Antibody Fv variants against a Bacteroidaceae N-acetyltransferase

The starting design is an antibody Fv that sits across a helical face and adjoining loops of an N-acetyltransferase from Bacteroidaceae. Every complex described here is a computed model, and every binding outcome is a prediction rather than a measurement.

Target sequence: MNPKVLKSNNNYPFKNFSGTVWYVAMGDGDISGFMPLKRNNTGFHIDNYYISDDDPSVIDSLLDSLTEAMNNGKFSLTALVHKRHVRDFRRNHFNTTIELSEYDMMQYAPVGYE

Starting design: VH: QVQLQESGPGLVKPSETLSLTCTVSGFSVSSRDWHWVRQAPGKGLEWLGVIKRKGITYYNTPFTSRLTISVDTSKNQFSLKLSSVTAADTAVYYCARLKAGALDHWGQGTLVTVSS VL: EIVLTQSPDFQSVTPKEKVTITCRASQSIDGYLHWYQQKPDQSPKLLIKHAKELQSGIPSRFSGSGSGTDFTLTINSLEAEDAATYYCQQFDTYPWTFGQGTKLEIK

Co-folded model of the target and the binder:
């Protein structure tokens, strides 16, 4: 079953999508955040994500799960990260590869990857 | 099930180096960030430092010249060395794991006494 | 360095009463604060993550609130096993720092 998930962030509200794997955080019966993953040649990419109230606990919880999965599968993970979240992604071992005006392109390399 | 166990000498002479090892069970030491925290008798918790999964370290300001935190992946351990100790370094030393931004697992602690 | 000041330092409390412990940061740390409980002769135990998120396995009588500089740990109906020392800890900026601790005892 492909769940319908409303995505919104400061710039790209998103009503529907298909063909991706979802990591979802729940709080008090509501969705508190999500990070959809698209497969690419070397691993995965996060196109858009949603974090309710920019809550860093939601970011840390989602990225802890995601980075563990990337380590297990030996996949790299890239993301388009809003500037206000860059610090939280960096705390979770992402590094900026390209600085843009409102986003950074960031990358996580799995443990043991060169 | 993650388990952390501190080990090392319980007694260290002044001016010498305090050396402790934390043995990690149930999880790879190379996959997480690892912290050391100490507590002098009857006092509060004091953060000492961290070694992050790619080897980067951060130390609390008073310890930057005396503290070294390192990892031994072959033994699944991480270690603390504190040089030039004094009686003020007498404390229970804890190792701890970082998960999702918080120190979610702690070792049981080991008392180190600095005395002549 | 970010200083965390807890209040009170010590409190003697009757069971079933509501207890409030505060933590004040010397500068804004947004929501980057945790609470730990330490019972006598035990290791610290994580209670509250990111100011407000209850750690798995912690009773619902514990709650946390606040952001910026002012944070609160609340125990809604104190139980005897809650006699412990409570620490706040910021993770906004290295070096990480703890508050000085708040010791709760049962009357």
């Amino acid at each position: 079953m492909n769940p319908k998930v409303l995505k919104s962030n400061n710039n790209y509200p998103f009503k529907n999508f298909s063909g991706t794997v979802w990591y979802v955080a729940m709080g008090d019966g509501d969705i508190s955040g999500f990070m959809p993953l698209k497969r690419n040649n070397t691993g995965f990419h996060i196109d858009n994500y949603y974090i309710s109230d920019d809550d860093p606990s939601v970011i840390d919880s989602l990225l802890d799960s995601l980075t563990e999965a990337m380590n297990n599968g030996k996949f790299s993970l890239t993301a388009l990260v809003h500037k206000r979240h860059v610090r939280d992604f960096r705390r979770n071992h992402f590094n900026t590869t390209i600085e843009l005006s409102e986003y950074d392109m960031m990358q996580y390399a799995p443990v043991g990857y060169e | 099930q993650v388990q952390l166990q501190e080990s090392g000498p319980g007694l260290v002479k002044p001016s010498e180096t305090l050396s402790l090892t934390c043995t990690v069970s149930g999880f790879s030491v190379s996959s997480r960030d690892w912290h050391w925290v100490r507590q002098a008798p009857g006092k509060g918790l004091e953060w000492l430092g961290v070694i992050k999964r790619k080897g980067i370290t951060y130390y609390n300001t008073p310890f930057t010249s005396r503290l070294t935190i390192s990892v031994d992946t072959s033994k699944n351990q991480f270690s603390l060395k504190l040089s030039s100790v004094t009686a003020a370094d007498t404390a229970v030393y804890y190792c701890a794991r970082l998960k999702a931004g918080a120190l979610d697992h702690w070792g049981q602690g080991t008392l180190v006494t600095v005395s002549s | 360095e970010i200083v965390l000041t807890q209040s009170p330092d010590f409190q003697s409390v009757t069971p079933k009463e509501k207890v409030t412990i505060t933590c004040r940061a010397s500068q804004s740390i947004d929501g980057y604060l945790h609470w730990y409980q330490q019972k006598p002769d035990q290791s610290p135990k994580l209670l509250i993550k990111h100011a407000k998120e209850l750690q798995s396995g912690i009773p619902s009588r514990f709650s946390g609130s606040g952001s910026g500089t002012d944070f609160t740990l609340t125990i809604n109906s104190l139980e005897a096993e809650d006699a412990a020392t409570y620490y706040c800890q910021q993770f906004d900026t290295y070096p990480w720092t703890f508050g000085q601790g708040t010791k709760l005892e049962i009357k």

Binder residues carry the prefix H: (heavy chain) or L: (light chain), and target residues carry none. Numbering is sequential along each chain and follows no antibody scheme.

The heavy chain meets an acidic helix, where H:Arg32 forms salt bridges with Asp64 and Glu68, H:Lys99 pairs with Asp64, and H:Ala100 rests against the same aspartate. The target's loop residue His93 lies against H:Lys52 and hydrogen bonds with H:Asp33 and H:Arg53, the latter also reaching Tyr108 and Val111. In the light chain, L:Tyr32 contacts Pro56, Asp88 and Arg91, L:His50 covers Pro56, Ser57 and Asp60, and L:Phe91 leans on Arg91. Salt bridges join L:Lys52 to Asp55 and L:Asp92 to Arg87. Each design is built from and compared with the template, the best design so far, which is initially the starting design.

Predicted binding after H:K99H/H:A100N is far worse than that of the template. The original lysine and alanine both engage Asp64, whereas the mutant cannot be placed reliably on the target. A lost charge or crowding by asparagine could be responsible, but the two are not separated.

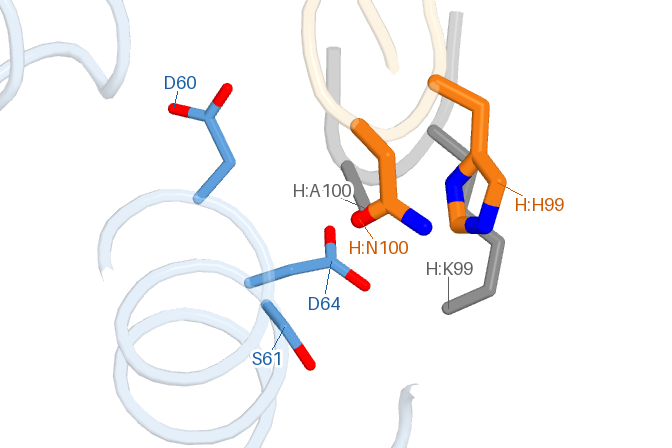
H:K99H/H:A100N near Asp60, Ser61 and Asp64, with old side chains in gray, new ones in orange and target residues in blue. Dashes in these pictures mark polar contacts in a single prediction; the discussion ignores those that don't recur across predictions.

Once H:R32H is introduced, the Fv is predicted to bind about as tightly as before. Histidine gives up the salt bridges to Asp64 and Glu68, and His93 loses its packing with H:Lys52 and its hydrogen bond with H:Arg53. New packing of H:Arg53 against Tyr108 and H:Lys99 against Asp64 may compensate.

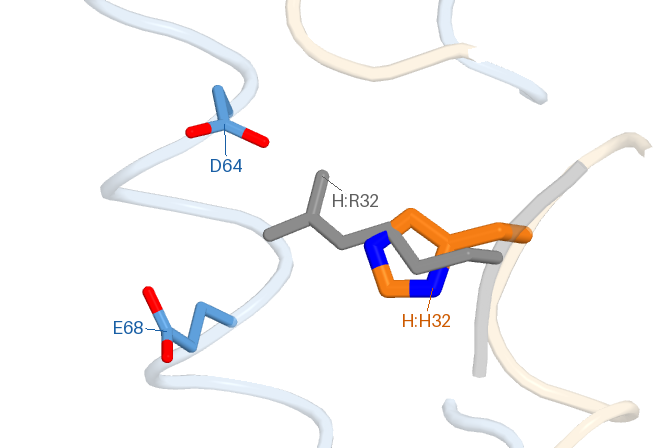
H:R32H with Asp64 and Glu68.

H:D33T sends predicted binding far below the template's. Aspartate hydrogen bonds to His93, and with threonine no dependable arrangement emerges. A neutral, branched side chain is probably a poor substitute for the carboxylate.

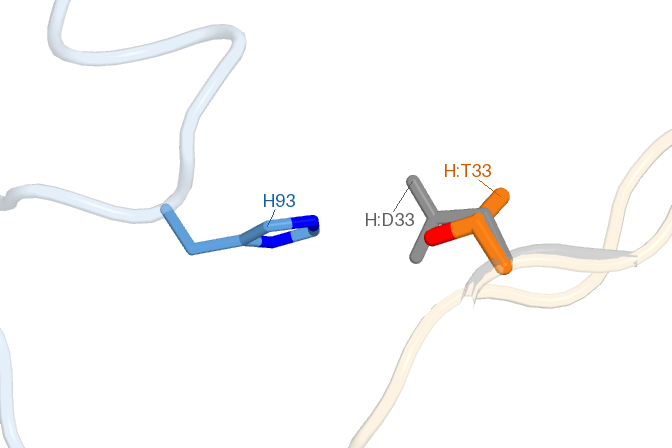
H:D33T beside His93, laid onto the template's pose.

When L:D92E is applied, the hold on the target is expected to persist largely unchanged. Glutamate keeps the salt bridge to Arg87 but loses the backbone hydrogen bond, while L:Asp30 gains a salt bridge to that arginine. Either acid seems to serve here.

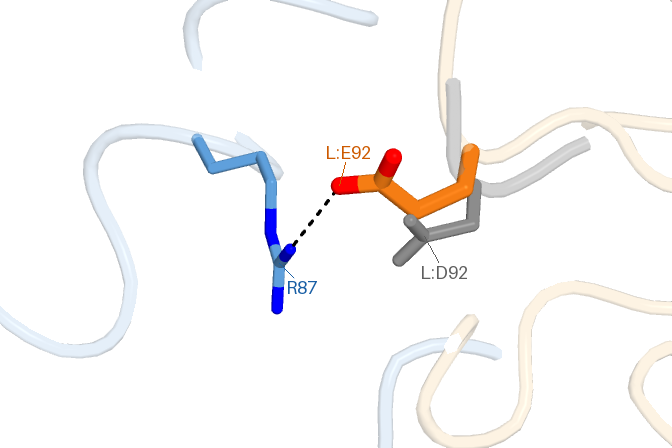
L:D92E with Arg87.

Binding after H:D33S/H:A100S is computed to be far worse than the template's. The mutations replace a hydrogen-bond partner of His93 and the methyl group lying against Asp64. The resulting complex is too uncertain to read, and this design cannot apportion the loss.

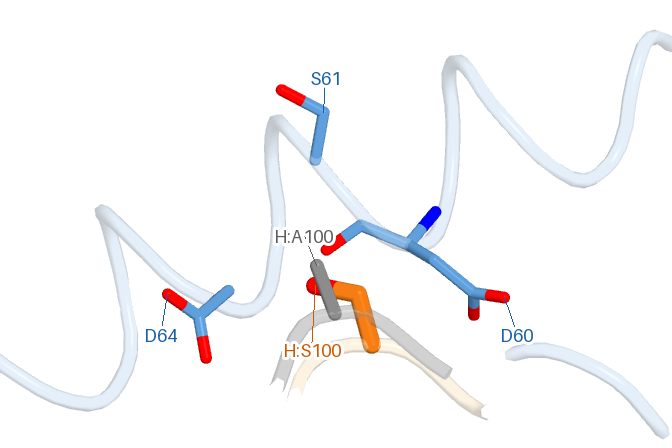
H:A100S near Asp60, Ser61 and Asp64, laid onto the template's pose.

With L:T93S introduced, the modeled Fv is neither clearly tighter nor weaker. Threonine only grazes Arg87 and serine makes no lasting contact, so the missing methyl group appears to matter little.

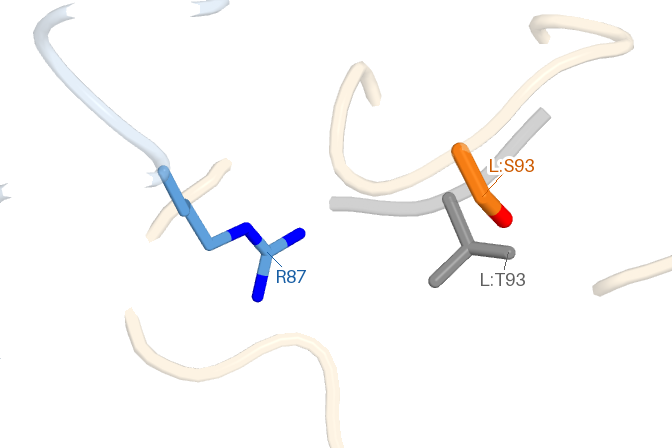
L:T93S with Arg87.

L:D92E/L:T93W brings predicted binding down relative to the template. Both positions originally lie by Arg87, and the mutant's placement is unresolved. Since glutamate alone is tolerated, the bulky tryptophan is the likelier cause, by itself or in combination with it.

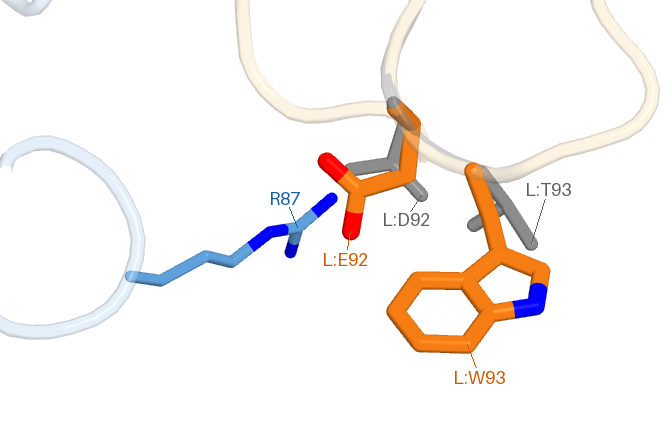
L:D92E/L:T93W beside Arg87, laid onto the template's pose.

When H:G101K is applied, binding is expected to weaken. Glycine just brushes Asp60, and the lysine design yields no trustworthy geometry. A positive charge near that acid might seem favorable, and the contacts do not explain the decline.

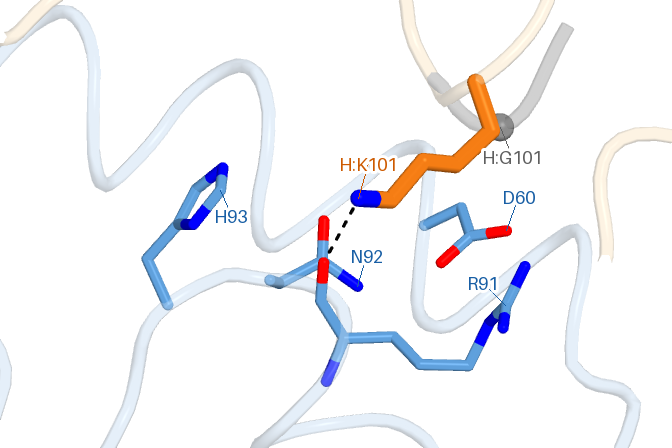
H:G101K with Asp60, Arg91, Asn92 and His93.

Predicted binding after H:S31N/L:E53T is far better than that of the template. Where serine scarcely reaches Val111, H:Asn31 lies against Asn71 and Val111 and hydrogen bonds to the Val111 backbone. L:Thr53 turns a marginal contact with Ser57 into a hydrogen bond, and removing glutamate may also ease repulsion from Asp55 and Asp60. Neither mutation is tested alone, and the pair is carried forward as the new template.

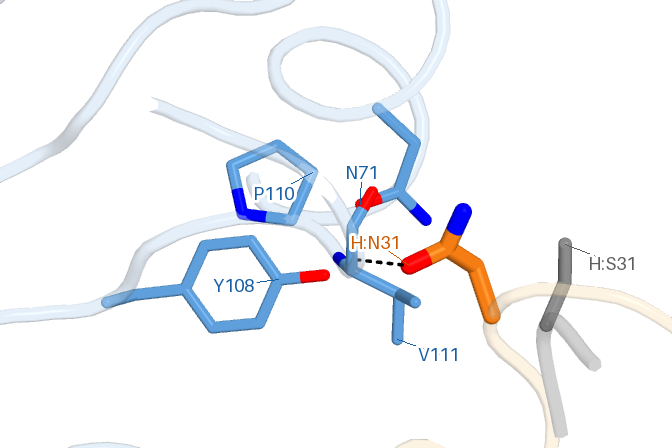
H:S31N with Asn71, Tyr108, Pro110 and Val111.

Once H:R32H/H:K52L is introduced, the Fv is predicted to bind about as well as the template, which is retained. Histidine again forfeits the salt bridges to Asp64 and Glu68 while H:Lys99 gains packing against Asp64. Leucine takes over lysine's contact with His93, suggesting that this contact needs no charge.

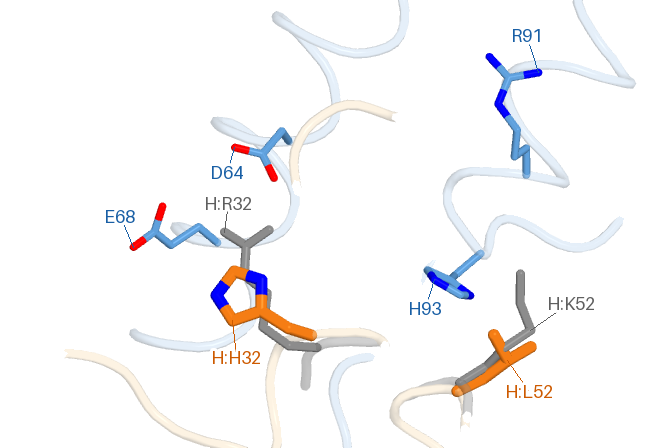
H:R32H/H:K52L with Asp64, Glu68, Arg91 and His93.

H:K99Y lowers computed binding against the template. Tyrosine lies against Asp64 but cannot replace lysine's salt bridge, and neighboring H:Ala100 loses its own packing there. This position seems to need a flexible cation more than an aromatic ring.

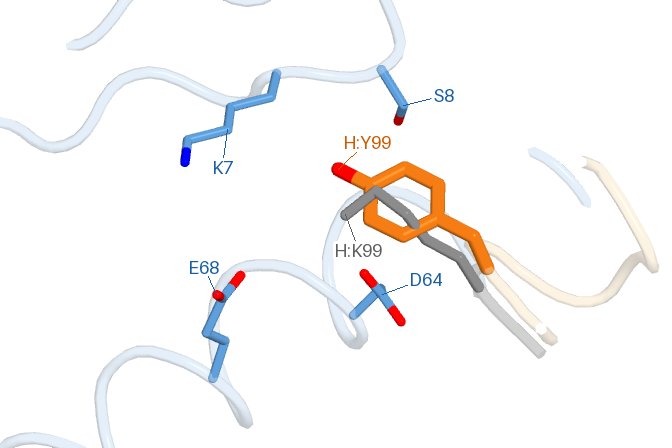
H:K99Y with Lys7, Ser8, Asp64 and Glu68.

When H:D33S is applied alone, binding is expected to weaken sharply. The carboxylate that hydrogen bonds to His93 is gone, and the model settles on no reliable complex. As with threonine, a short hydroxyl side chain apparently cannot stand in for it.

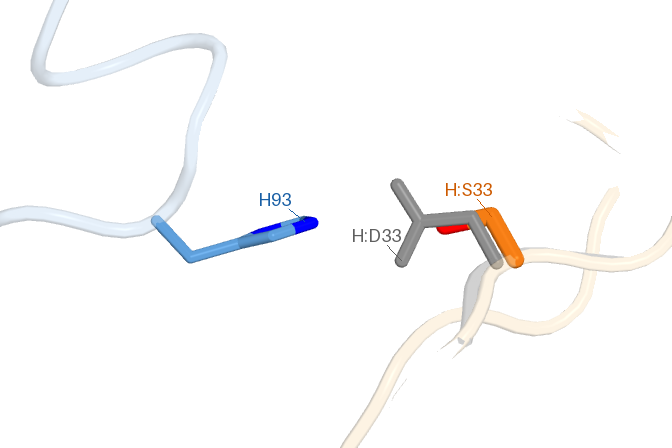
H:D33S with His93.

Binding after H:F27N is predicted to be better than the template's, and this design becomes the template. Phenylalanine only skims Glu68, and asparagine has no consistent partner on the target. The contacts do not account for the gain, though an effect on the loop's shape is possible.

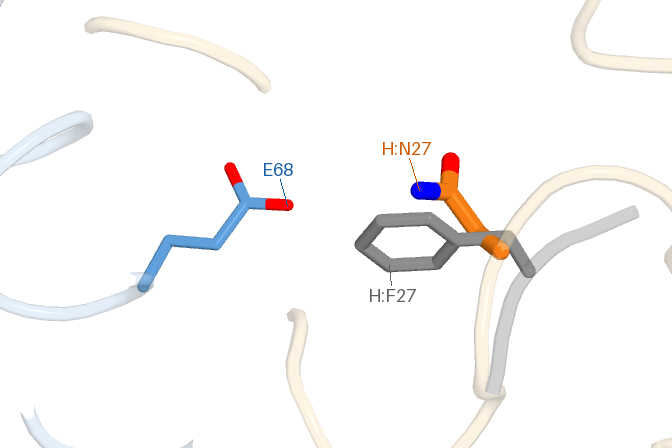
H:F27N with Glu68.

Once H:R32S is introduced, the Fv becomes a weaker binder in the prediction. The salt bridges to Asp64 and Glu68 disappear, as do the packing of H:Asn31 against Asn71 and the hydrogen bond from H:Arg53 to Tyr108. Histidine loses the same salt bridges without penalty, so serine may be too small to support the neighboring contacts.

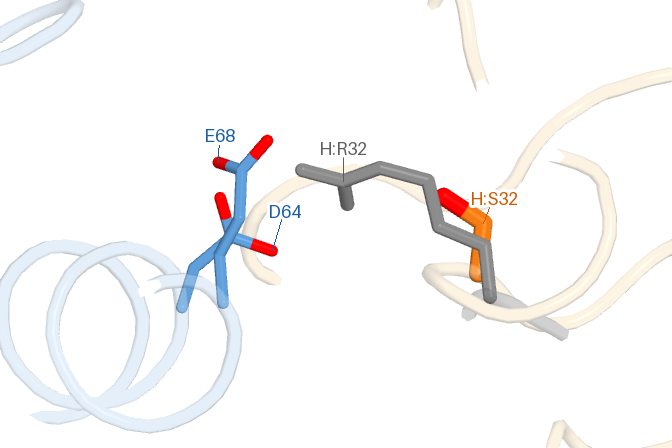
H:R32S with Asp64 and Glu68.

H:K52L on its own moves predicted binding up and is carried into the template. Leucine lies against His93 as lysine does, while H:Arg53 loses a hydrogen bond to Thr67. No added contact explains the gain, but a nonpolar side chain may cover the histidine ring without the cost of burying a charge. The earlier, neutral result with this leucine includes H:R32H and lacks H:F27N.

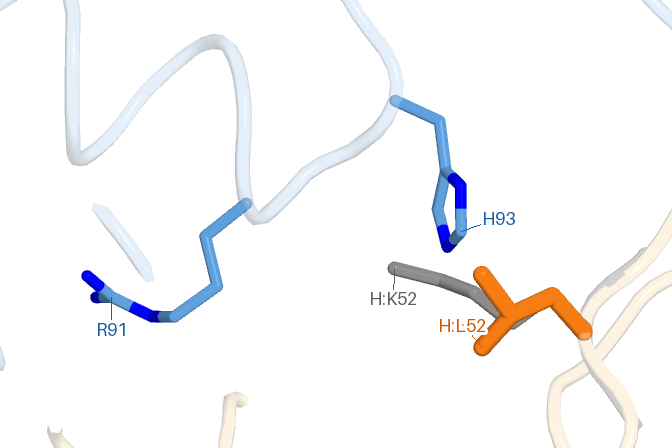
H:K52L with Arg91 and His93.

When H:G101R is applied, binding is expected to stay about the same. Unlike glycine, arginine lies along Asp60 and Arg91, but it brings like charges together at the latter. L:Phe91 loses its packing against Arg91, and L:Asp92 exchanges its backbone hydrogen bond to Arg87 for one to Arg91, adding a salt bridge there. Gains and losses appear to cancel, and glycine is kept.

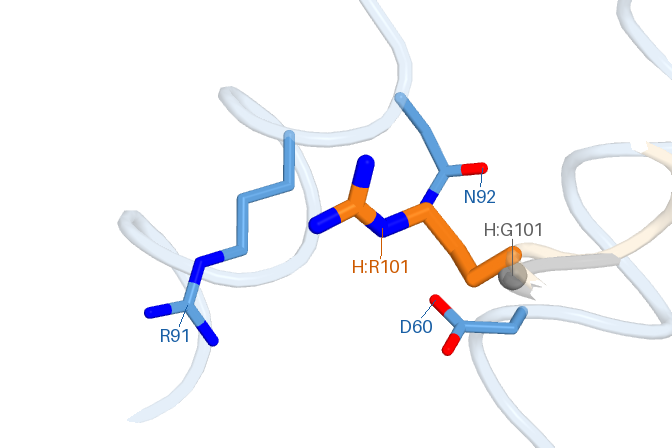
H:G101R with Asp60, Arg91 and Asn92.

H:S30H leaves predicted binding roughly flat against the template. Histidine settles against Val111, which serine hardly reaches, but the added contact brings no evident benefit and the mutation is not kept.

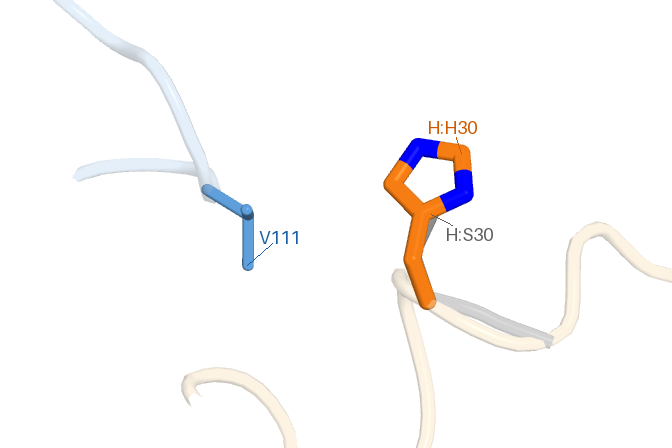
H:S30H with Val111.

Computed binding after H:R32P is far worse than that of the template. Proline loses the salt bridges to Asp64 and Glu68 and merely grazes Val111. H:Asn31 parts from Asn71, and hydrogen bonds from H:Arg53 to His93 and from H:Lys54 to the Ala109 backbone are lost. H:Arg53 bonds to that backbone instead and H:Lys99 gains packing against Asp64, without making up the deficit. Proline's rigid backbone plausibly distorts the loop.

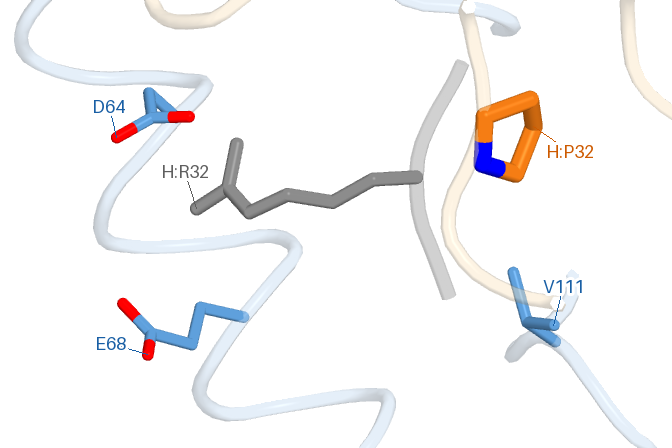
H:R32P with Asp64, Glu68 and Val111.

The best design overall carries H:F27N/H:S31N/H:K52L/L:E53T. It is predicted to bind far better than the starting design, and its interface is modeled with confidence.

Final design: VH: QVQLQESGPGLVKPSETLSLTCTVSGNSVSNRDWHWVRQAPGKGLEWLGVILRKGITYYNTPFTSRLTISVDTSKNQFSLKLSSVTAADTAVYYCARLKAGALDHWGQGTLVTVSS VL: EIVLTQSPDFQSVTPKEKVTITCRASQSIDGYLHWYQQKPDQSPKLLIKHAKTLQSGIPSRFSGSGSGTDFTLTINSLEAEDAATYYCQQFDTYPWTFGQGTKLEIK

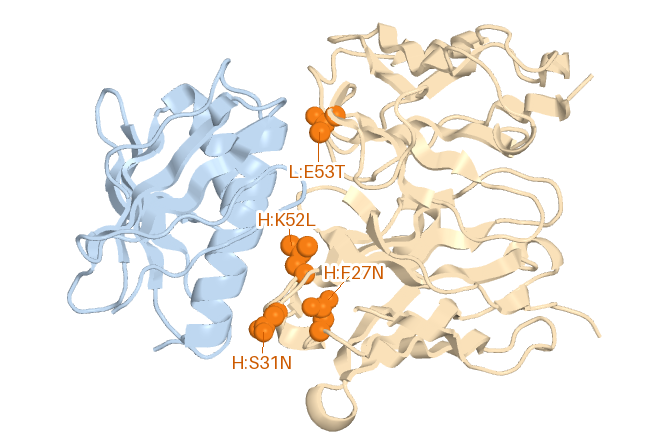
The whole final complex, with the target in pale blue, the binder in pale orange and side chains that differ from the start as orange spheres.

The predictions favor a binder that holds both the His93 loop and the acidic helix around Asp64. His93 is best served by aspartate at H:33 and nonpolar leucine at H:52, with H:Arg53 alongside. The helix favors lysine at H:99, next to the small H:Ala100, and arginine at H:32, although histidine is tolerated there. Asparagine at H:31 and threonine at L:53 are favored as a pair, offering neutral polar groups to Asn71 and Ser57, and asparagine is preferred to phenylalanine at H:27. Either acid at L:92 suits Arg87, while L:Tyr32, L:His50 and L:Phe91 supply ring contacts whose importance is untested.

The predictions disfavor serine or threonine at H:33, serine and especially proline at H:32, tyrosine at H:99, lysine at H:101 and probably tryptophan at L:93. Extra contact from a larger side chain, as with histidine at H:30 or arginine at H:101, is not by itself enough to improve predicted binding.